# A minibinder against a NifU N-terminal domain

This site asks a binder to pair with exposed charges, cover hydrophobic patches on helices and fit against cysteine-bearing loops whose polar groups are largely backbone. It belongs to the NIF system FeS cluster assembly NifU N-terminal domain-containing protein, and the binder is a helical design of 94 residues.

Target sequence: MDPIYQEIILDLYRHPHNAGIVENPSADGEESNPFCGDNIRITLKIKDGVITEIAHSGQGCAISQAAVSLLTDAVKNKNIADVKNLTAADIITMLGIPISHTREACATLGLKILQRII

Starting binder: MSDIELLKKFLNGDIEVGEELKKRLPDKKLVKYASKMQEEFGDEFDAFEGLYDFMDALSGAIYRSKFADEETKKIKKKHAKKFLEYVIKKMEKQ

All structures and effects described here are computed predictions, and none is measured. Each step mutates the incumbent, the best design so far, and is judged against it.

## The binder's helices and adjoining loop

Step 1 is K22G+A68I, under which predicted binding is impaired. In binder helix 2, glycine keeps the backbone hydrogen bond that K22 makes to target R14. In the binder loop, A68 only grazes target P34 and G37, whereas isoleucine rests against C36 and G37. Elsewhere, binder E49 loses its hydrogen bond to target S100. The pair is dropped.

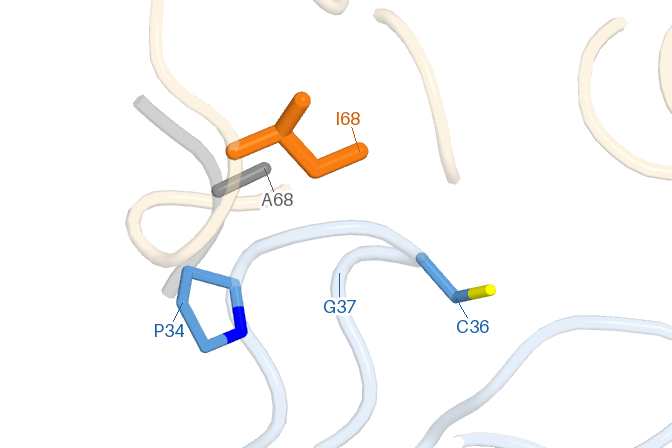
A68I beside target P34, C36 and G37, with the old side chain gray, the new one orange and target residues blue. Throughout, dashed lines are the polar contacts of just the one model drawn; only those that persist from model to model count as bonds in the text.

Step 2, D27V+Y52Q, yields a looser predicted binder. In binder helix 3, valine gives up the salt bridge from D27 to target R14 and a hydrogen bond to the D11 backbone. In helix 4, glutamine keeps the tyrosine's hydrogen bond to target Q6 and its contact with I63, but loses A62 and I97. Lost charge pairing or reduced hydrophobic cover could each be responsible.

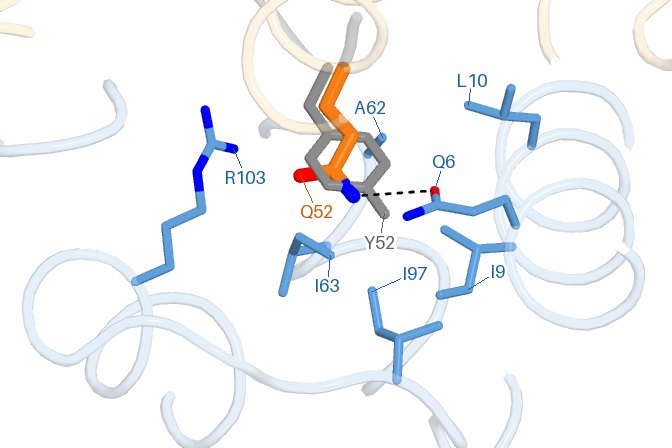
Y52Q among target Q6, A62, I63 and I97.

Step 3 is A68I alone, and predicted affinity is greatly diminished. Isoleucine lies against target G37, while binder S65 loses its hydrogen bond to that residue's backbone and binder L30 leaves target L10. A β-branched side chain may fit this loop poorly. The contacts do not explain the milder loss alongside K22G.

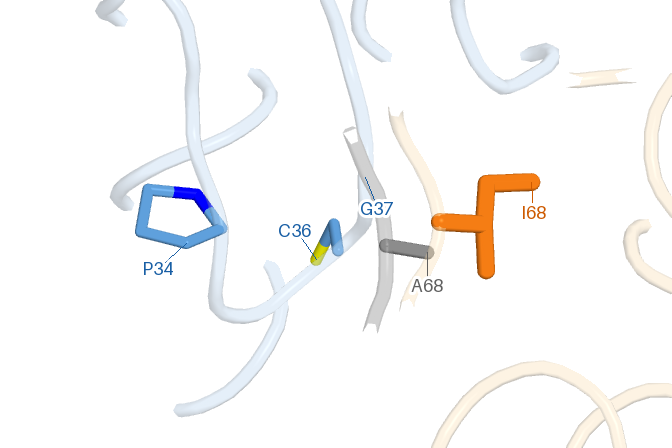
A68I near target P34, C36 and G37.

Step 4 sets L30M+K76F against the incumbent, which has a large advantage in predicted binding. Binder L30, in helix 3, touches target L10, and K76, in helix 5, sits near the like charge of target R103. Removing that repulsion looks helpful, but the variant cannot be placed reliably on the target, so the cause remains open.

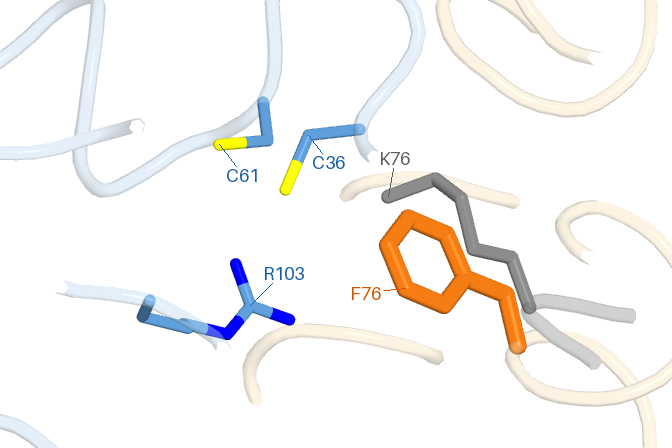
K76F with target C36, C61 and R103.

In step 5, E49R+Y52K, modelled binding is severely impaired. Binder E49, in helix 4, forms a salt bridge with target R103, and Y52 covers target A62, I63 and I97. The variant has no dependable bound arrangement, plausibly because it brings one positive charge toward an arginine and another into a hydrophobic patch.

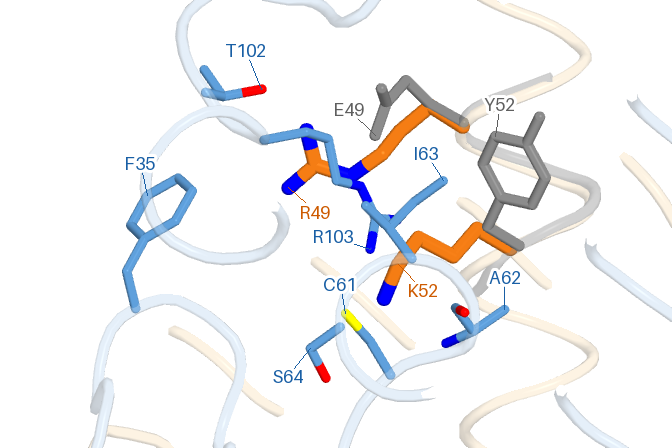
Y52K and E49R, with the variant laid onto the earlier design's pose, near target A62, I63 and R103.

Step 6, E49N, gives a binder expected to hold more loosely. Asparagine still hydrogen-bonds to target R103, but the salt bridge and the bond to S100 are gone, along with the contacts from binder D27 to the target D11 backbone and from L30 to target L10. This single mutation suggests that the negative charge itself matters here.

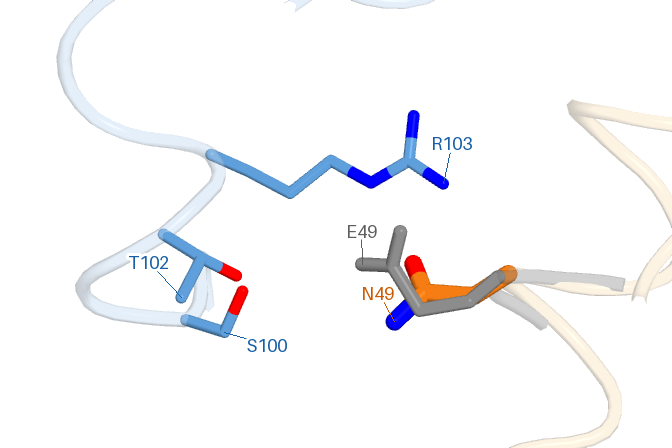
E49N beside target S100, T102 and R103.

With K22T+D27M, step 7, computed affinity falls below the incumbent's. Threonine touches target R14 without the earlier backbone hydrogen bond, and methionine lies along target Q6, E7 and L10 with no salt bridge. The binder shifts, and its L25 also loses a backbone bond to R14. New contacts elsewhere apparently cannot make up for the polar grip on that arginine.

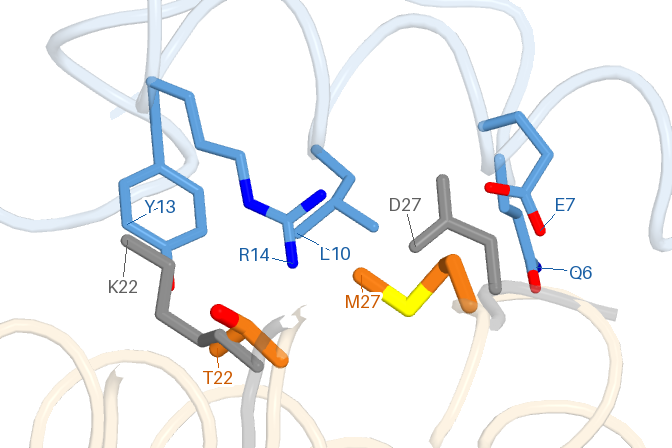
D27M and K22T, with the old binder laid onto the new pose, near target Q6, E7, L10 and R14.

Step 8 compares E49K+M55L with the incumbent, and predicted binding strongly favors the incumbent. Binder M55, in helix 4, rests on target Y13, but the variant's placement is too uncertain to show what leucine does. Charge reversal opposite target R103 is a likely culprit, in line with the other mutations of E49, though it is not isolated.

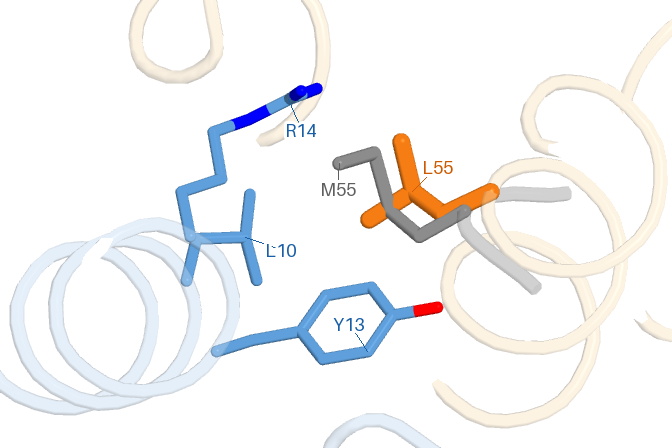
M55L near target L10, Y13 and R14.

## Around the target's cysteine loops

Under T72P, step 9, predicted binding is badly impaired. T72, in binder helix 5, sits against target F35 and C36, and the proline variant finds no trustworthy pose. Proline lacks an amide hydrogen and restricts the backbone, so it may distort this part of the helix.

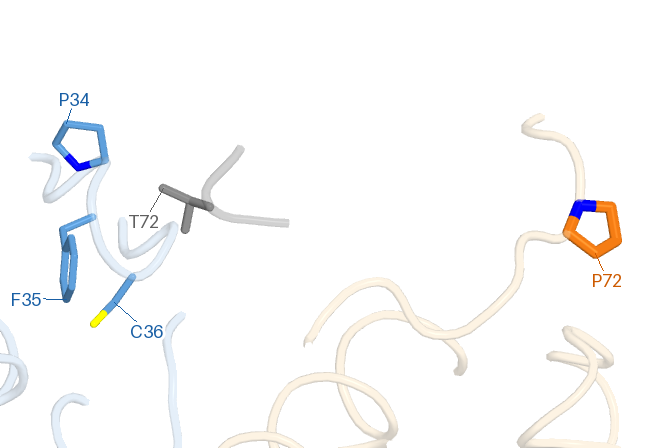
T72P, with the variant laid onto the earlier design's pose, beside target P34, F35 and C36.

Step 10, T72S, yields a tighter predicted binder. Serine stays against target F35 and gains a hydrogen bond to its backbone, although contact with C36 lapses, as does the bond from binder E49 to target S100. Shedding the methyl group probably lets the hydroxyl approach the main chain. This variant replaces the starting design as the incumbent.

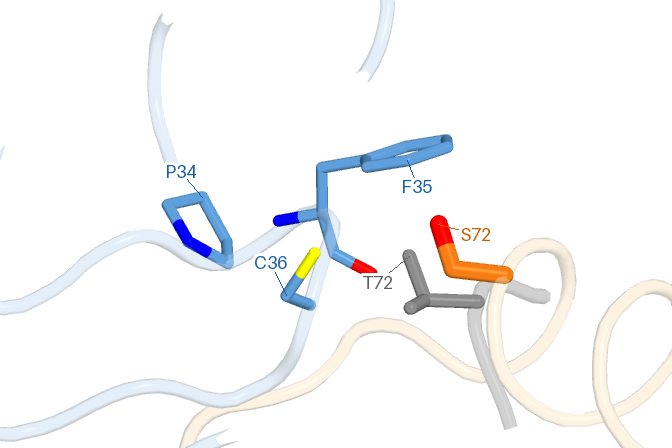
T72S beside target P34, F35 and C36.

For step 11, L25A+F67L, expected affinity is sharply diminished. Both are binder loop positions. Alanine keeps the backbone bond to target R14, while leucine retains the ring's contacts with target G37 and N39 but misses Q59. Binder S65 also loses its bond to G37. The loop may need a broad aromatic face, though a structural role for L25 cannot be excluded.

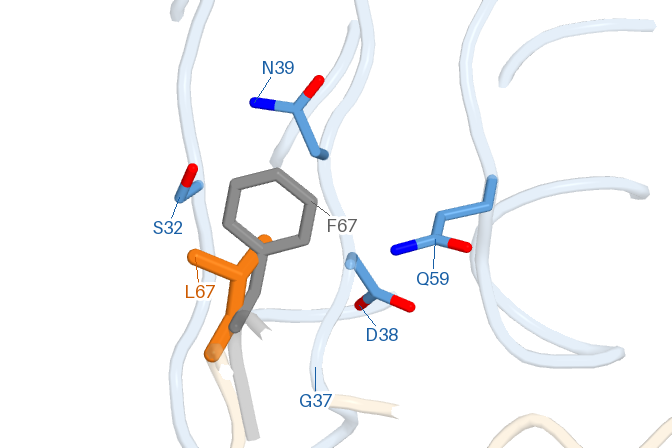
F67L against target G37, N39 and Q59.

Step 12 pits A61H+F67Y against the incumbent, and the advantage in predicted binding goes to the variant. Binder loop residue A61 has no steady contact, whereas histidine hydrogen-bonds to the target C36 backbone and nestles against G37, Q59, G60 and C61. Tyrosine keeps the same partners as phenylalanine. The new contacts point to histidine, whose ring offers both surface and polar atoms, but neither mutation is tested alone. Both carry forward.

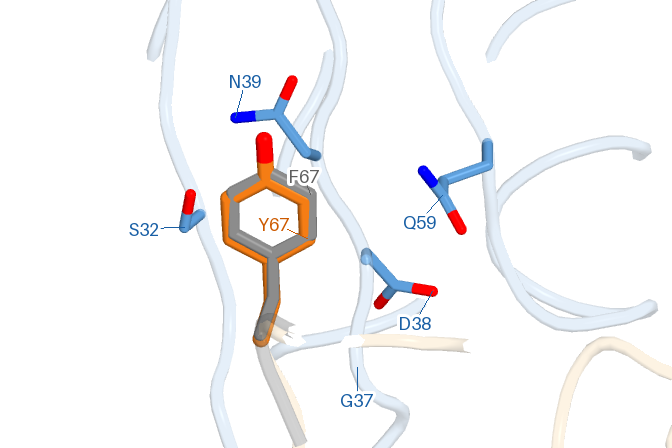
F67Y against target G37, N39 and Q59.

In step 13, M55A+A68L, modelled binding is improved. Leucine turns a glancing contact into packing against target C36 and G37, and binder S65 keeps its hydrogen bond. Branching farther from the backbone than in isoleucine may be what suits this spot. Alanine at 55 leaves target L10 but stays on Y13, while binder L51 and Y52 gain packing against target Q6, and Y52 against R103. The credit cannot be divided, and both mutations join the incumbent.

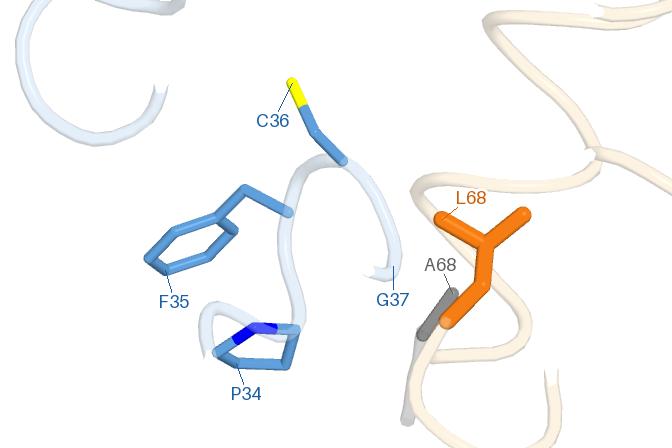
A68L beside target P34, F35, C36 and G37.

## Polar contacts along the target's helix and strands

Step 14, D27F+R64T, yields a much looser predicted binder. Phenylalanine lies on target L10 and D11 but abandons the salt bridge to R14. Binder loop residue R64 only brushes target Q59, and threonine makes no lasting contact. The missing bridge is the likelier cause, since every variant replacing D27 fares worse, although each carries a second mutation.

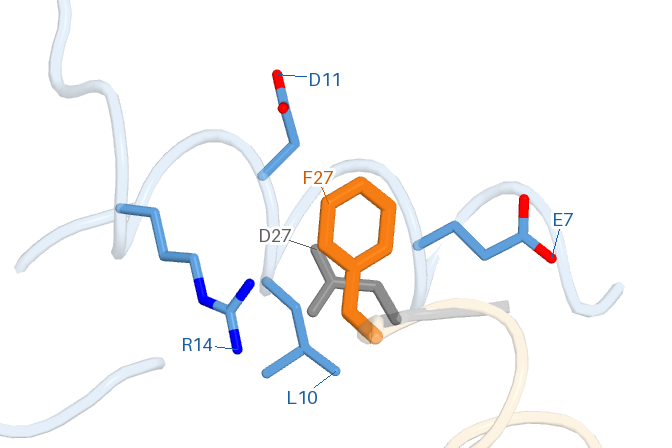
D27F among target E7, L10, D11 and R14.

After D56I+L68V, step 15, computed affinity is far below the incumbent's. D56, in binder helix 4, hydrogen-bonds to target Y13 and the A62 backbone, which an isoleucine side chain cannot do. Valine puts a β-branch at the position facing target C36 and G37. Either could hurt, but there is no reliable complex to inspect.

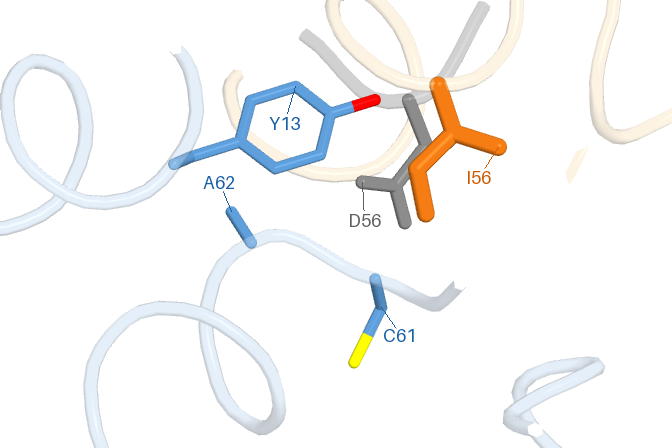
D56I near target Y13, C61 and A62.

Step 16 weighs S65E against the incumbent, which leads by a wide margin in predicted binding. Glutamate makes a hydrogen bond to target Q59 in place of serine's bond to the G37 backbone. Binder Y67 loses target Q59, D69 loses its packing against target P34, and L25 loses its bond to target R14. The longer, charged side chain seems to unsettle a closely fitted loop.

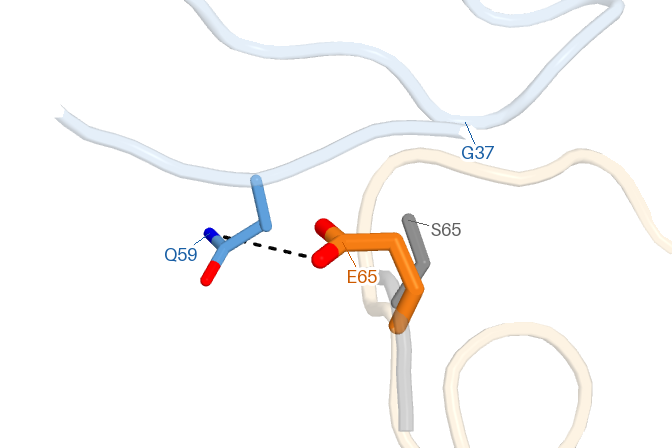
S65E beside target G37 and Q59.

Under A55E+Y67F, step 17, predicted binding is heavily impaired. Glutamate gains a salt bridge to target R14 and contact with L10, and phenylalanine keeps the tyrosine's partners. However, binder L25 loses its backbone bond to R14, and L51 leaves target Q6. Glutamate may draw the arginine out of place, or the tyrosine hydroxyl may matter in a way the contacts do not show.

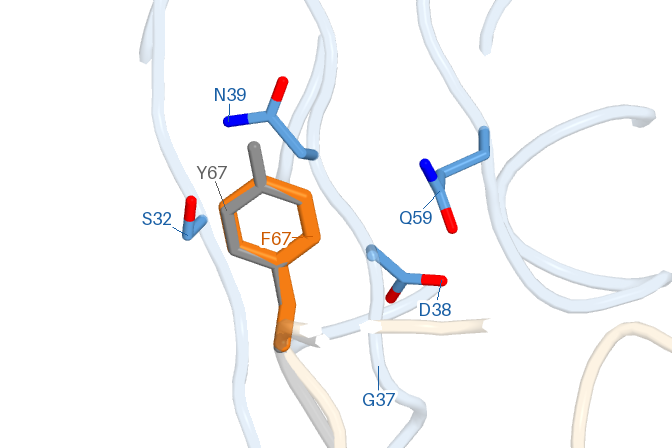
Y67F against target G37, N39 and Q59.

Step 18, D56W+R64L, produces a binder predicted to be far looser. Tryptophan only skims target Y13 and C61, without the aspartate's hydrogen bonds, and leucine stays as marginal to target Q59 as arginine. Binder K22 and L25 both lose their backbone bonds to target R14. Together with step 15, this suggests that position 56 needs a compact hydrogen-bond acceptor.

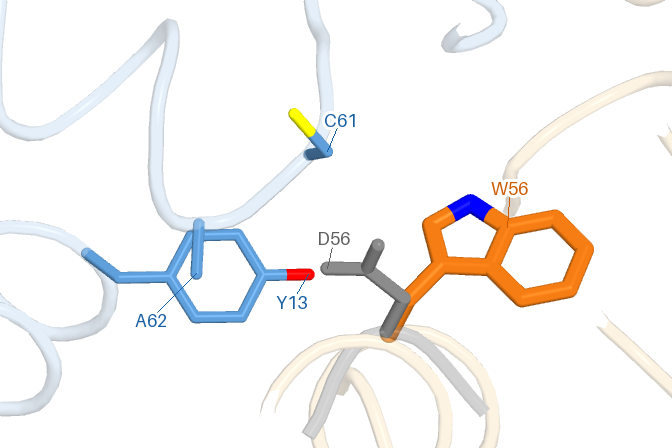
D56W near target Y13, C61 and A62.

## The whole interface

The best design is the incumbent from step 13, carrying M55A+A61H+F67Y+A68L+T72S. Its predicted binding is far better than the starting design's, and its interface is modelled with confidence.

Final binder: MSDIELLKKFLNGDIEVGEELKKRLPDKKLVKYASKMQEEFGDEFDAFEGLYDFADALSGHIYRSKYLDEESKKIKKKHAKKFLEYVIKKMEKQ

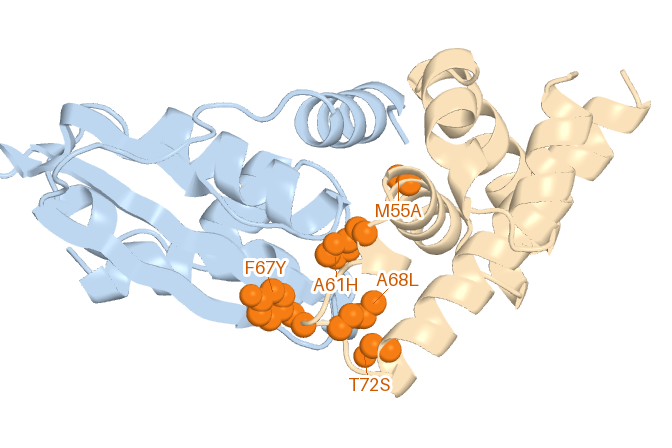
The final complex, with the target pale blue, the binder pale orange and the side chains that differ from the start as orange spheres.

The predictions favor acidic binder residues opposite the target's arginines, with D27 facing R14 and both E49 and D53 facing R103. They also favor keeping the backbone bonds from binder K22 and L25 to R14, and a small acceptor, D56, between target Y13 and A62. Binder V31, F48, L51 and Y52 supply hydrophobic cover on the target's helices, though only Y52 is probed, and alanine suffices at 55.

Around the cysteine loops, the favored binder has histidine at 61, tyrosine at 67 and leucine at 68, each introduced as part of a pair, with small serines at 65 and 72 close to the target backbone. The predictions argue against a neutral or positive residue at 49, glutamate at 65, isoleucine at 68 and proline at 72. On the weaker evidence of paired mutations, they also disfavor hydrophobic replacements for D27 or D56, loss of the ring at 52 or 67, and glutamate at 55.